# Fitting a nanobody to the strands of YmaF

How does a binder cover a surface where greasy side chains, acidic groups and backbone lie side by side? This largely β-stranded site on YmaF, from Sporomusaceae, poses that problem: burying nonpolar atoms is rewarding, but polar groups stripped of water need new partners. All structures and binding outcomes here come from computation, not measurement.

Target, possibly one domain of the protein: MSEEQERKPGHEDNEGRRGVHVHGYNTLTEVADEHQHVIMGVSAPARLAEGSHIHRVRGRTSFHVDHWHWYDVLSGPAVAMPGGQHIHYFAGETSFDDNHTHDYSGVLGLSPDVMDDDCDDDKYYMMKPKYPKRD

Starting nanobody: QVQLVQSGGGLVQAGGSLRLSCAASVRGFRIAFLGWYRQAPGKQRELVADIIGNGILIYADSGKGRFTISRDNAKNTVYLQMNRLKPEDTAVYYCHAISRRDVSNPAWGQGTQVTVSS

Backbone model:
């Protein structure tokens, strides 16, 4: 009996699925010292926290009035949204630079939930699109 | 702890308008998010609109162009003006507030029923 080799990637572990998604964000700081900065970017990958997951949100603000600030916080837990997606809230205070700080608040934008066990998706597998192969 | 007291729901004909109000009690509480969610029967609670900090407004697509969120900082009160209401806007509407210091523990209002008849 000849062996037919299947070479699909073996499997994904729970950390792989939860660890690959990120969120975009875009918000303004509160006004301080008569100006604001933009806080925008992409979160760190998901990090398990008891009963849910969170994301680290860090970076530099926009450069404005000859300076920028650093920000570095952990988000709150996932908040469910329609369509199997979710968001997170985040808030904090920037680094102290140029003799002030800014408070900030924002939302990590929509991202799909972790793996879905909905069996109804199986009914579409026979109509999967054909994509060009790379060989 | 923040308490949220809602008013302004009710029954309205399709095409009509309602204004929801939510007053927050504040004891040293700095509110980072103040806004509205809704929950229709058999559905998950969903965002309607938020005010972030003192000025950034977020609207969910379902009410964009018809709903307006606003805030009276002196009264710690948020409002949702809902115009051109549709039967699919029927839900219990919840006010929420989130402290800048604890984004994991939102406060919720008691809920108010909005019913839009065709």
């Amino acid at each position: 009996m000849s062996e037919e080799q299947e070479r699909k990637p073996g499997h994904e572990d729970n950390e792989g699925r939860r660890g690959v998604h990120v969120h975009g964000y875009n918000t303004l700081t509160e006004v301080a010292d008569e100006h604001q900065h933009v806080i925008m970017g992409v979160s760190a990958p998901a990090r398990l926290a008891e009963g849910s997951h969170i994301h680290r949100v860090r970076g530099r603000t926009s450069f404005h009035v000859d300076h920028w600030h650093w920000y570095d916080v952990l988000s709150g837990p996932a908040v469910a949204m329609p369509g199997g997606q979710h968001i997170h809230y985040f808030a904090g205070e920037t680094s102290f630079d140029d003799n002030h700080t800014h408070d900030y608040s924002g939302v990590l934008g929509l991202s799909p939930d972790v793996m879905d066990d909905d069996c109804d998706d199986d009914k579409y597998y026979m109509m999967k699109p054909k994509y060009p192969k790379r060989d | 702890q923040v308490q949220l007291v809602q008013s302004g729901g009710g029954l309205v004909q399709a095409g009509g308008s309602l204004r929801l109000s939510c007053a927050a009690s504040v004891r040293g509480f700095r509110i980072a998010f103040l806004g509205w969610y809704r929950q229709a029967p058999g559905k998950q609670r969903e965002l309607v609109a938020d005010i972030i900090g003192n000025g950034i407004l977020i609207y969910a697509d379902s009410g964009k162009g018809r709903f307006t969120i606003s805030r009276d900082n002196a009264k710690n009160t948020v409002y949702l003006q809902m115009n051109r209401l549709k039967p699919e806007d029927t839900a219990v509407y919840y006010c929420h507030a989130i402290s800048r210091r604890d984004v994991s523990n939102p406060a919720w209002g008691q809920g108010t029923q909005v019913t839009v008849s065709s």

Residues are numbered sequentially, without an antibody scheme. Initially, binder F33, H96, I98 and V103 pack against target Y89, while binder Y37 and D50 hydrogen-bond to it. Each step modifies the reference, meaning the best design so far.

## Step 1

What do G53E, I98L and R100T do together? The modelled interaction is about unchanged, and the start remains the reference. Leucine keeps the packing on target Y89, but threonine gives up salt bridges to target E30 and D103, and the new glutamate sits near the like-charged E30. These contacts do not explain why the design holds its ground.

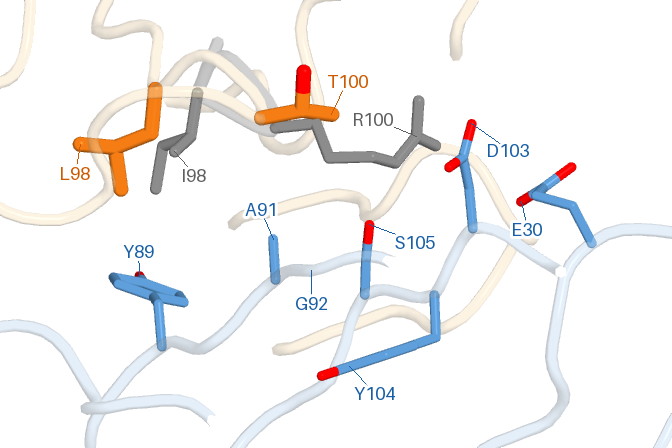
R100T and I98L near target E30, Y89 and D103, with old side chains gray, new ones orange and target residues blue. In every panel, a dashed line is a polar contact in that particular model; some don't hold up in repeat predictions, and the text doesn't count them.

## Step 2

How do F33W, D50M and N54R fare? They are predicted to diminish binding greatly, leaving no reliable pose. In the reference, F33 lies against target Y89, S105 and G106, and N54 grazes target E30. The larger ring may crowd that surface, and methionine cannot reproduce D50's hydrogen bond to Y89.

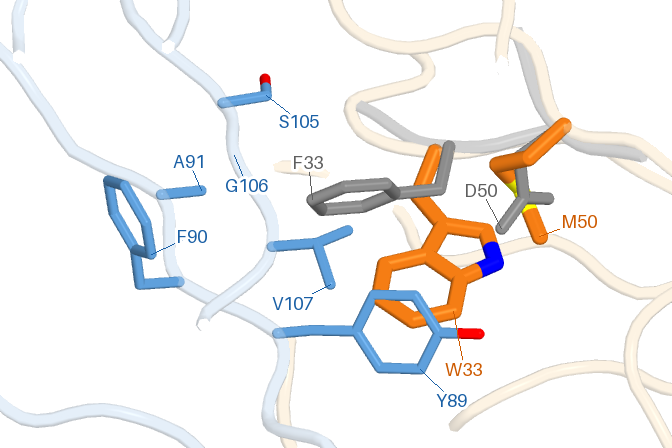
F33W and D50M laid onto the reference pose, beside target Y89, S105 and G106.

## Step 3

What about A32I with N54D? The pair is computed to be highly unfavorable, and the binder's placement becomes uncertain. A32 only brushes target A91 and S105, yet there may be no room for isoleucine. Aspartate might also repel target E30.

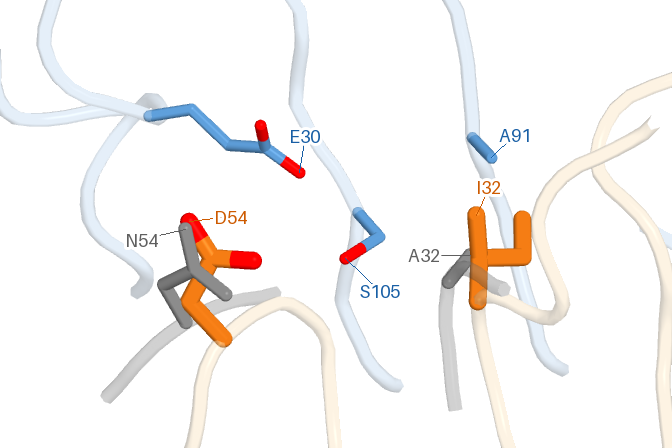
A32I and N54D near target E30, A91 and S105.

## Step 4

What follows from A32E and R100T? The modelled interaction gets far weaker, with no dependable structure. Adding an acid near target A91 while removing the arginine that pairs with target E30 and D103 plausibly suits this acidic patch poorly.

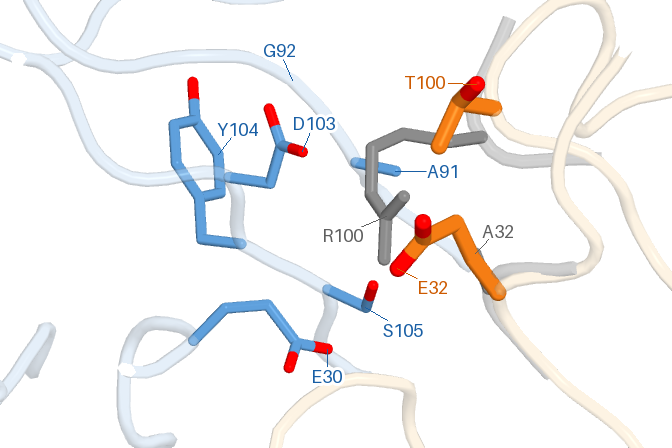
A32E and R100T laid onto the reference pose, near target E30, A91 and D103.

## Step 5

Do F33H and G53N help or hurt? They are expected to hurt. Histidine retains packing on target Y89 but loses it on S105 and G106, while asparagine, like glycine before it, only skims target E30 and S105. The smaller, more polar ring is the likelier cause.

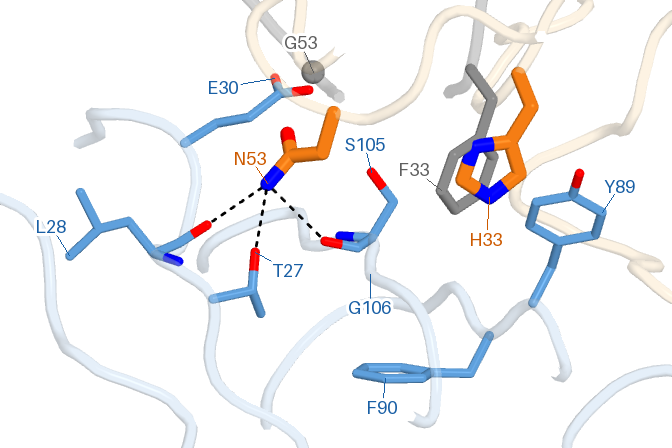
F33H and G53N among target E30, Y89, S105 and G106.

## Step 6

Where do I56V, R100D and S104T lead? They are predicted to diminish binding sharply, and no trustworthy pose emerges. In the reference, I56 lightly touches target T27 and L28, as S104 does target G76 and P77. Suspicion therefore falls mainly on the charge reversal beside target E30 and D103.

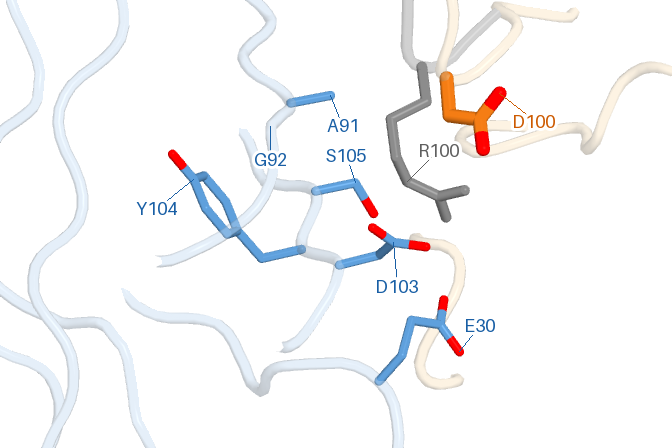
R100D with target E30 and D103.

## Step 7

How does the design take I98P, R100T and S104F? The set is computed to be very unfavorable, with its docking unresolved. Proline may distort the backbone where I98 meets target Y89, threonine cannot form salt bridges, and phenylalanine adds bulk near target P77. Their effects cannot be separated.

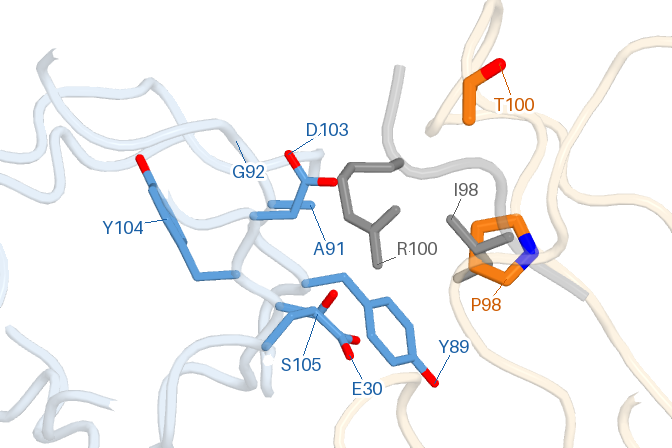
I98P and R100T laid onto the reference pose, near target E30, Y89 and D103.

## Step 8

What happens with just I98L and R100T? The modelled interaction gets weaker. Leucine still rests on target Y89, and binder R45 gains packing on target Y131, but the salt bridges to target E30 and D103 disappear, probably at a cost. Step 1 differs only by G53E, which apparently compensates in a way the contacts do not reveal.

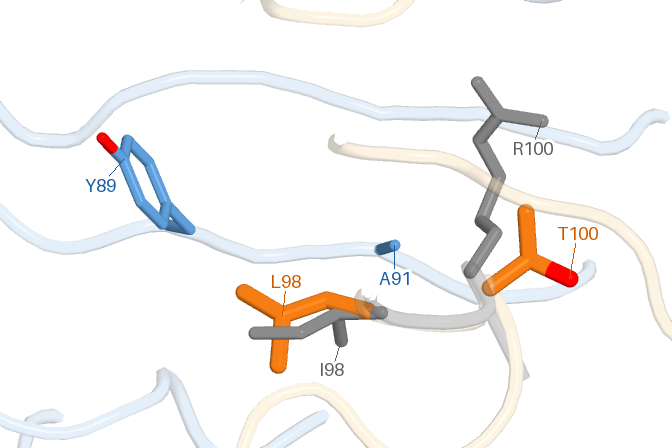
I98L and R100T near target Y89 and A91, with the old binder laid onto the new pose.

## Step 9

What do I52N and I58L bring? They are predicted to boost binding, and both enter the reference. Where isoleucine simply leans on target S105, asparagine hydrogen-bonds to its side chain and backbone. Leucine preserves packing on target V107, and binder N54 gains a hydrogen bond to the backbone of target T29. Giving the serine a polar partner seems the main benefit, though neither substitution is tested alone.

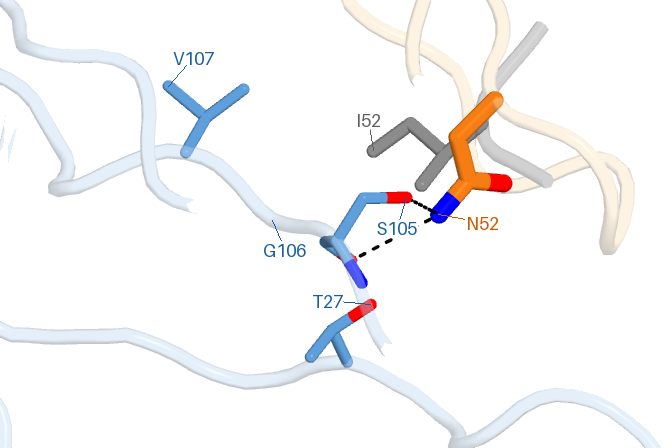
I52N beside target T27, S105, G106 and V107.

## Step 10

How do A32T and N54R compare with this reference? They are expected to hurt badly. Arginine trades N54's hydrogen bond to the target T29 backbone for one to target T27, packs on target L28 and forms a salt bridge with target E30. Threonine merely grazes target S105. Meanwhile, binder R100 loses its bridge to E30, binder N52 its bond to the S105 backbone, and binder F33 its packing on target V107. Those losses may outweigh the local gains.

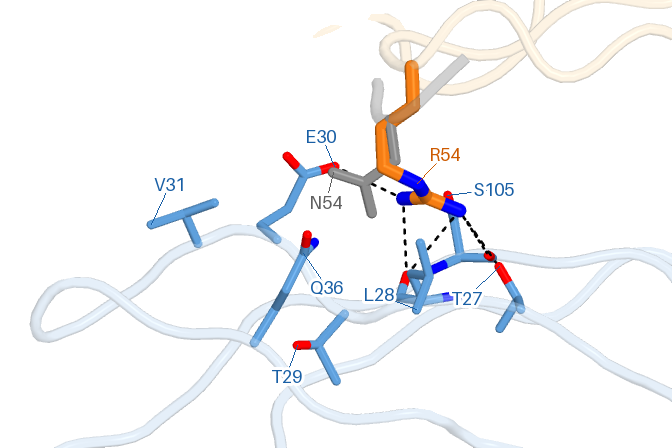
N54R near target T27, L28, T29 and E30.

## Step 11

What is the effect of A32N, F33Y and D50H? The modelled interaction becomes much weaker, without a credible pose. All three enlarge side chains in the region facing target Y89 and S105, so crowding is plausible, as is loss of D50's hydrogen bond.

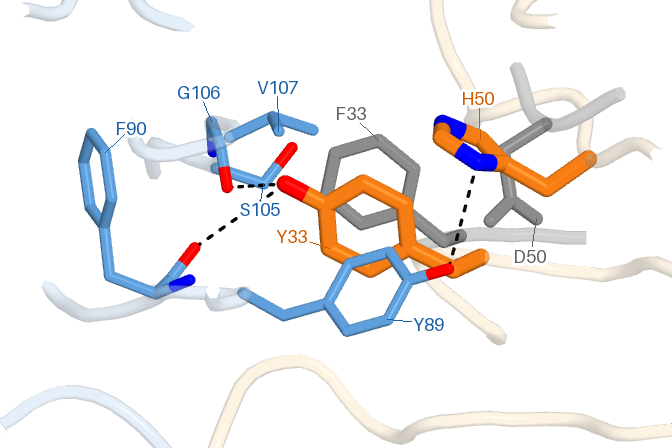
F33Y and D50H with target Y89, S105, G106 and V107.

## Step 12

What comes of V103S and S104Y? The pair is computed to be favorable and is carried forward. Serine exchanges valine's packing on target Y89, F90 and A91 for a hydrogen bond to the target G76 backbone. Tyrosine makes the opposite trade, giving up a hydrogen bond to target E50 to lie against target I54 and P77. That nonpolar pair probably suits an aromatic ring.

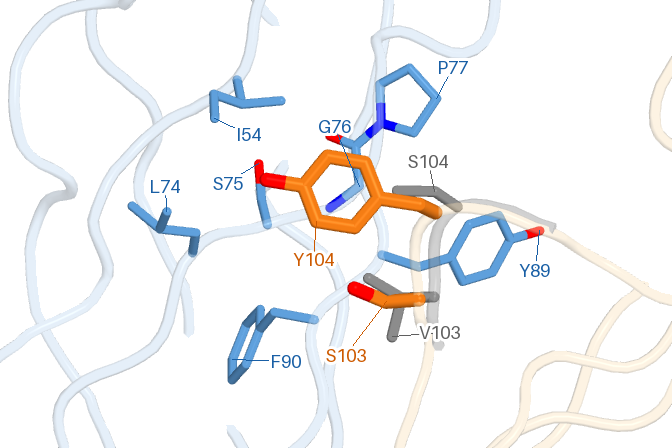
V103S and S104Y near target I54, G76, P77 and Y89.

## Step 13

How do G53N, I56Q and R100K play out? The modelled interaction gets stronger, and all three join the reference. Two marginal contacts become hydrogen bonds: asparagine to target E30, and glutamine to target T27 and the N26 backbone. Arginine bridges only to target D103 in the preceding reference, whereas lysine reaches both D103 and E30, and its backbone bonds to that of target G92. Better polar pairing likely explains the shared gain.

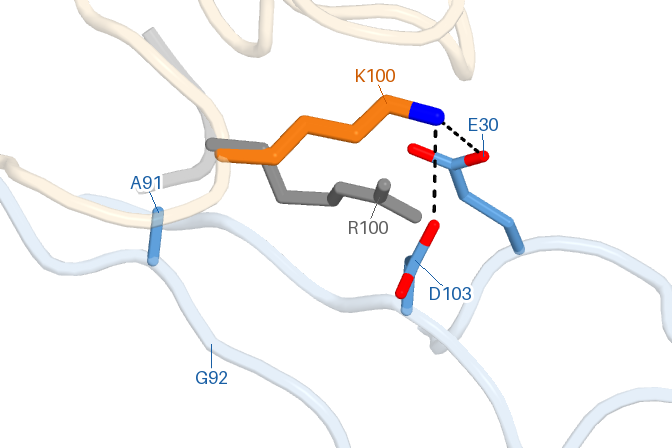
R100K with target E30, G92 and D103.

## Step 14

What do F33L and S103A change? They are predicted to diminish binding substantially. Leucine keeps target Y89 but loses S105, G106 and V107. Alanine still packs on target Y89 and F90 but drops the hydrogen bond to target G76. Binder L58 also leaves Y89, and a new bond from the binder A32 backbone to target S105 seems insufficient compensation.

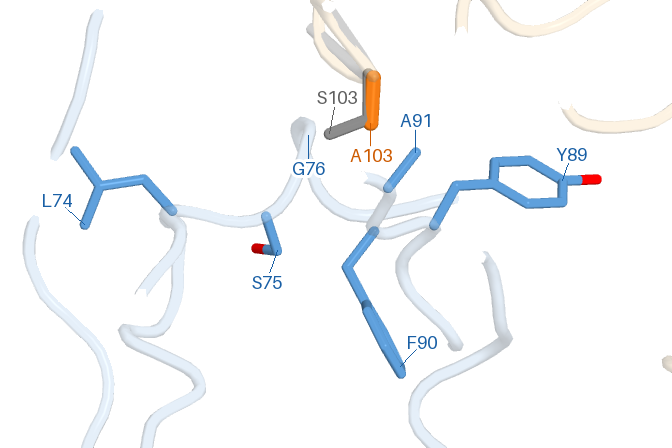
S103A beside target G76, Y89 and F90.

## Step 15

Do N54G and S103V help or hurt? They are expected to hurt, so the reference stands. Glycine forfeits hydrogen bonds to the backbone of target L28 and T29, along with packing on E30. Valine packs more broadly than serine but loses the bond to target G76, and binder L58 slips off target Y89. Extra packing apparently cannot replace these contacts.

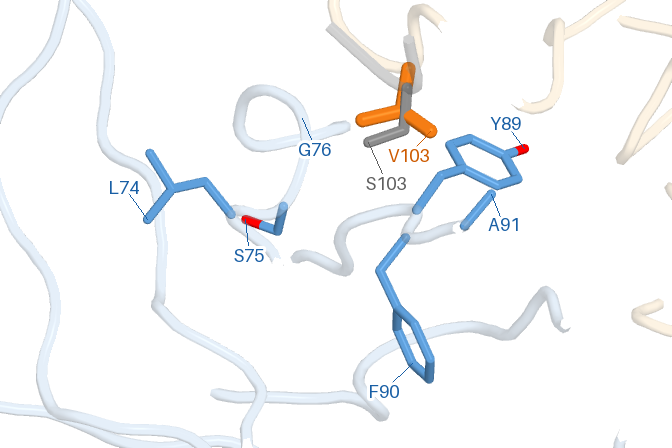
S103V near target G76, Y89, F90 and A91.

## Which design comes out ahead?

The step 13 design does, and its predicted binding is far stronger than the start's. It carries I52N, G53N, I56Q, I58L, R100K, V103S and S104Y, with a confidently modelled interface.

Final nanobody: QVQLVQSGGGLVQAGGSLRLSCAASVRGFRIAFLGWYRQAPGKQRELVADINNNGQLLYADSGKGRFTISRDNAKNTVYLQMNRLKPEDTAVYYCHAISKRDSYNPAWGQGTQVTVSS

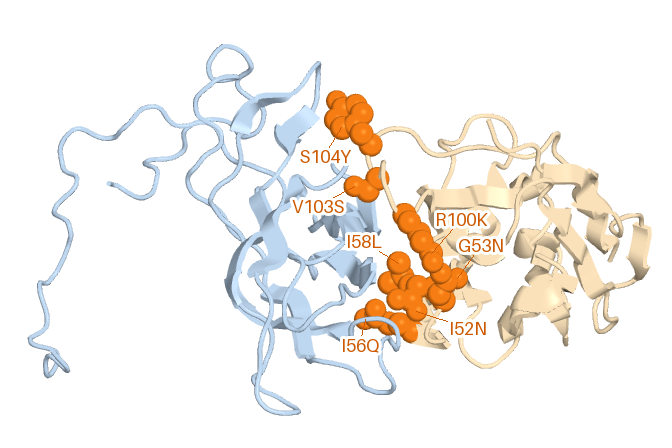
The final complex, with the target pale blue, the binder pale orange and substituted side chains as orange spheres.

## What does this target want from a binder?

The predictions favor a packed center on target Y89, formed by binder F33, L58, H96 and I98, with hydrogen bonds from binder Y37 and D50. Phenylalanine at 33 also spans target S105 to V107, a reach that histidine and leucine lack.

Around that center, they favor amides at binder positions 52, 53, 54 and 56, bonding to target S105 and the N26 to E30 stretch. Binder 100 suits a positive side chain between target E30 and D103, while binder R101 pairs with target E93. A small hydroxyl at binder 103 reaches the target G76 backbone, and an aromatic ring at binder 104 covers target I54 and P77.

They argue against enlarging binder A32, replacing binder F33, D50 or N54, putting proline at 98, or removing the positive charge at 100. Because substitutions come in groups, these preferences for individual positions remain inferences.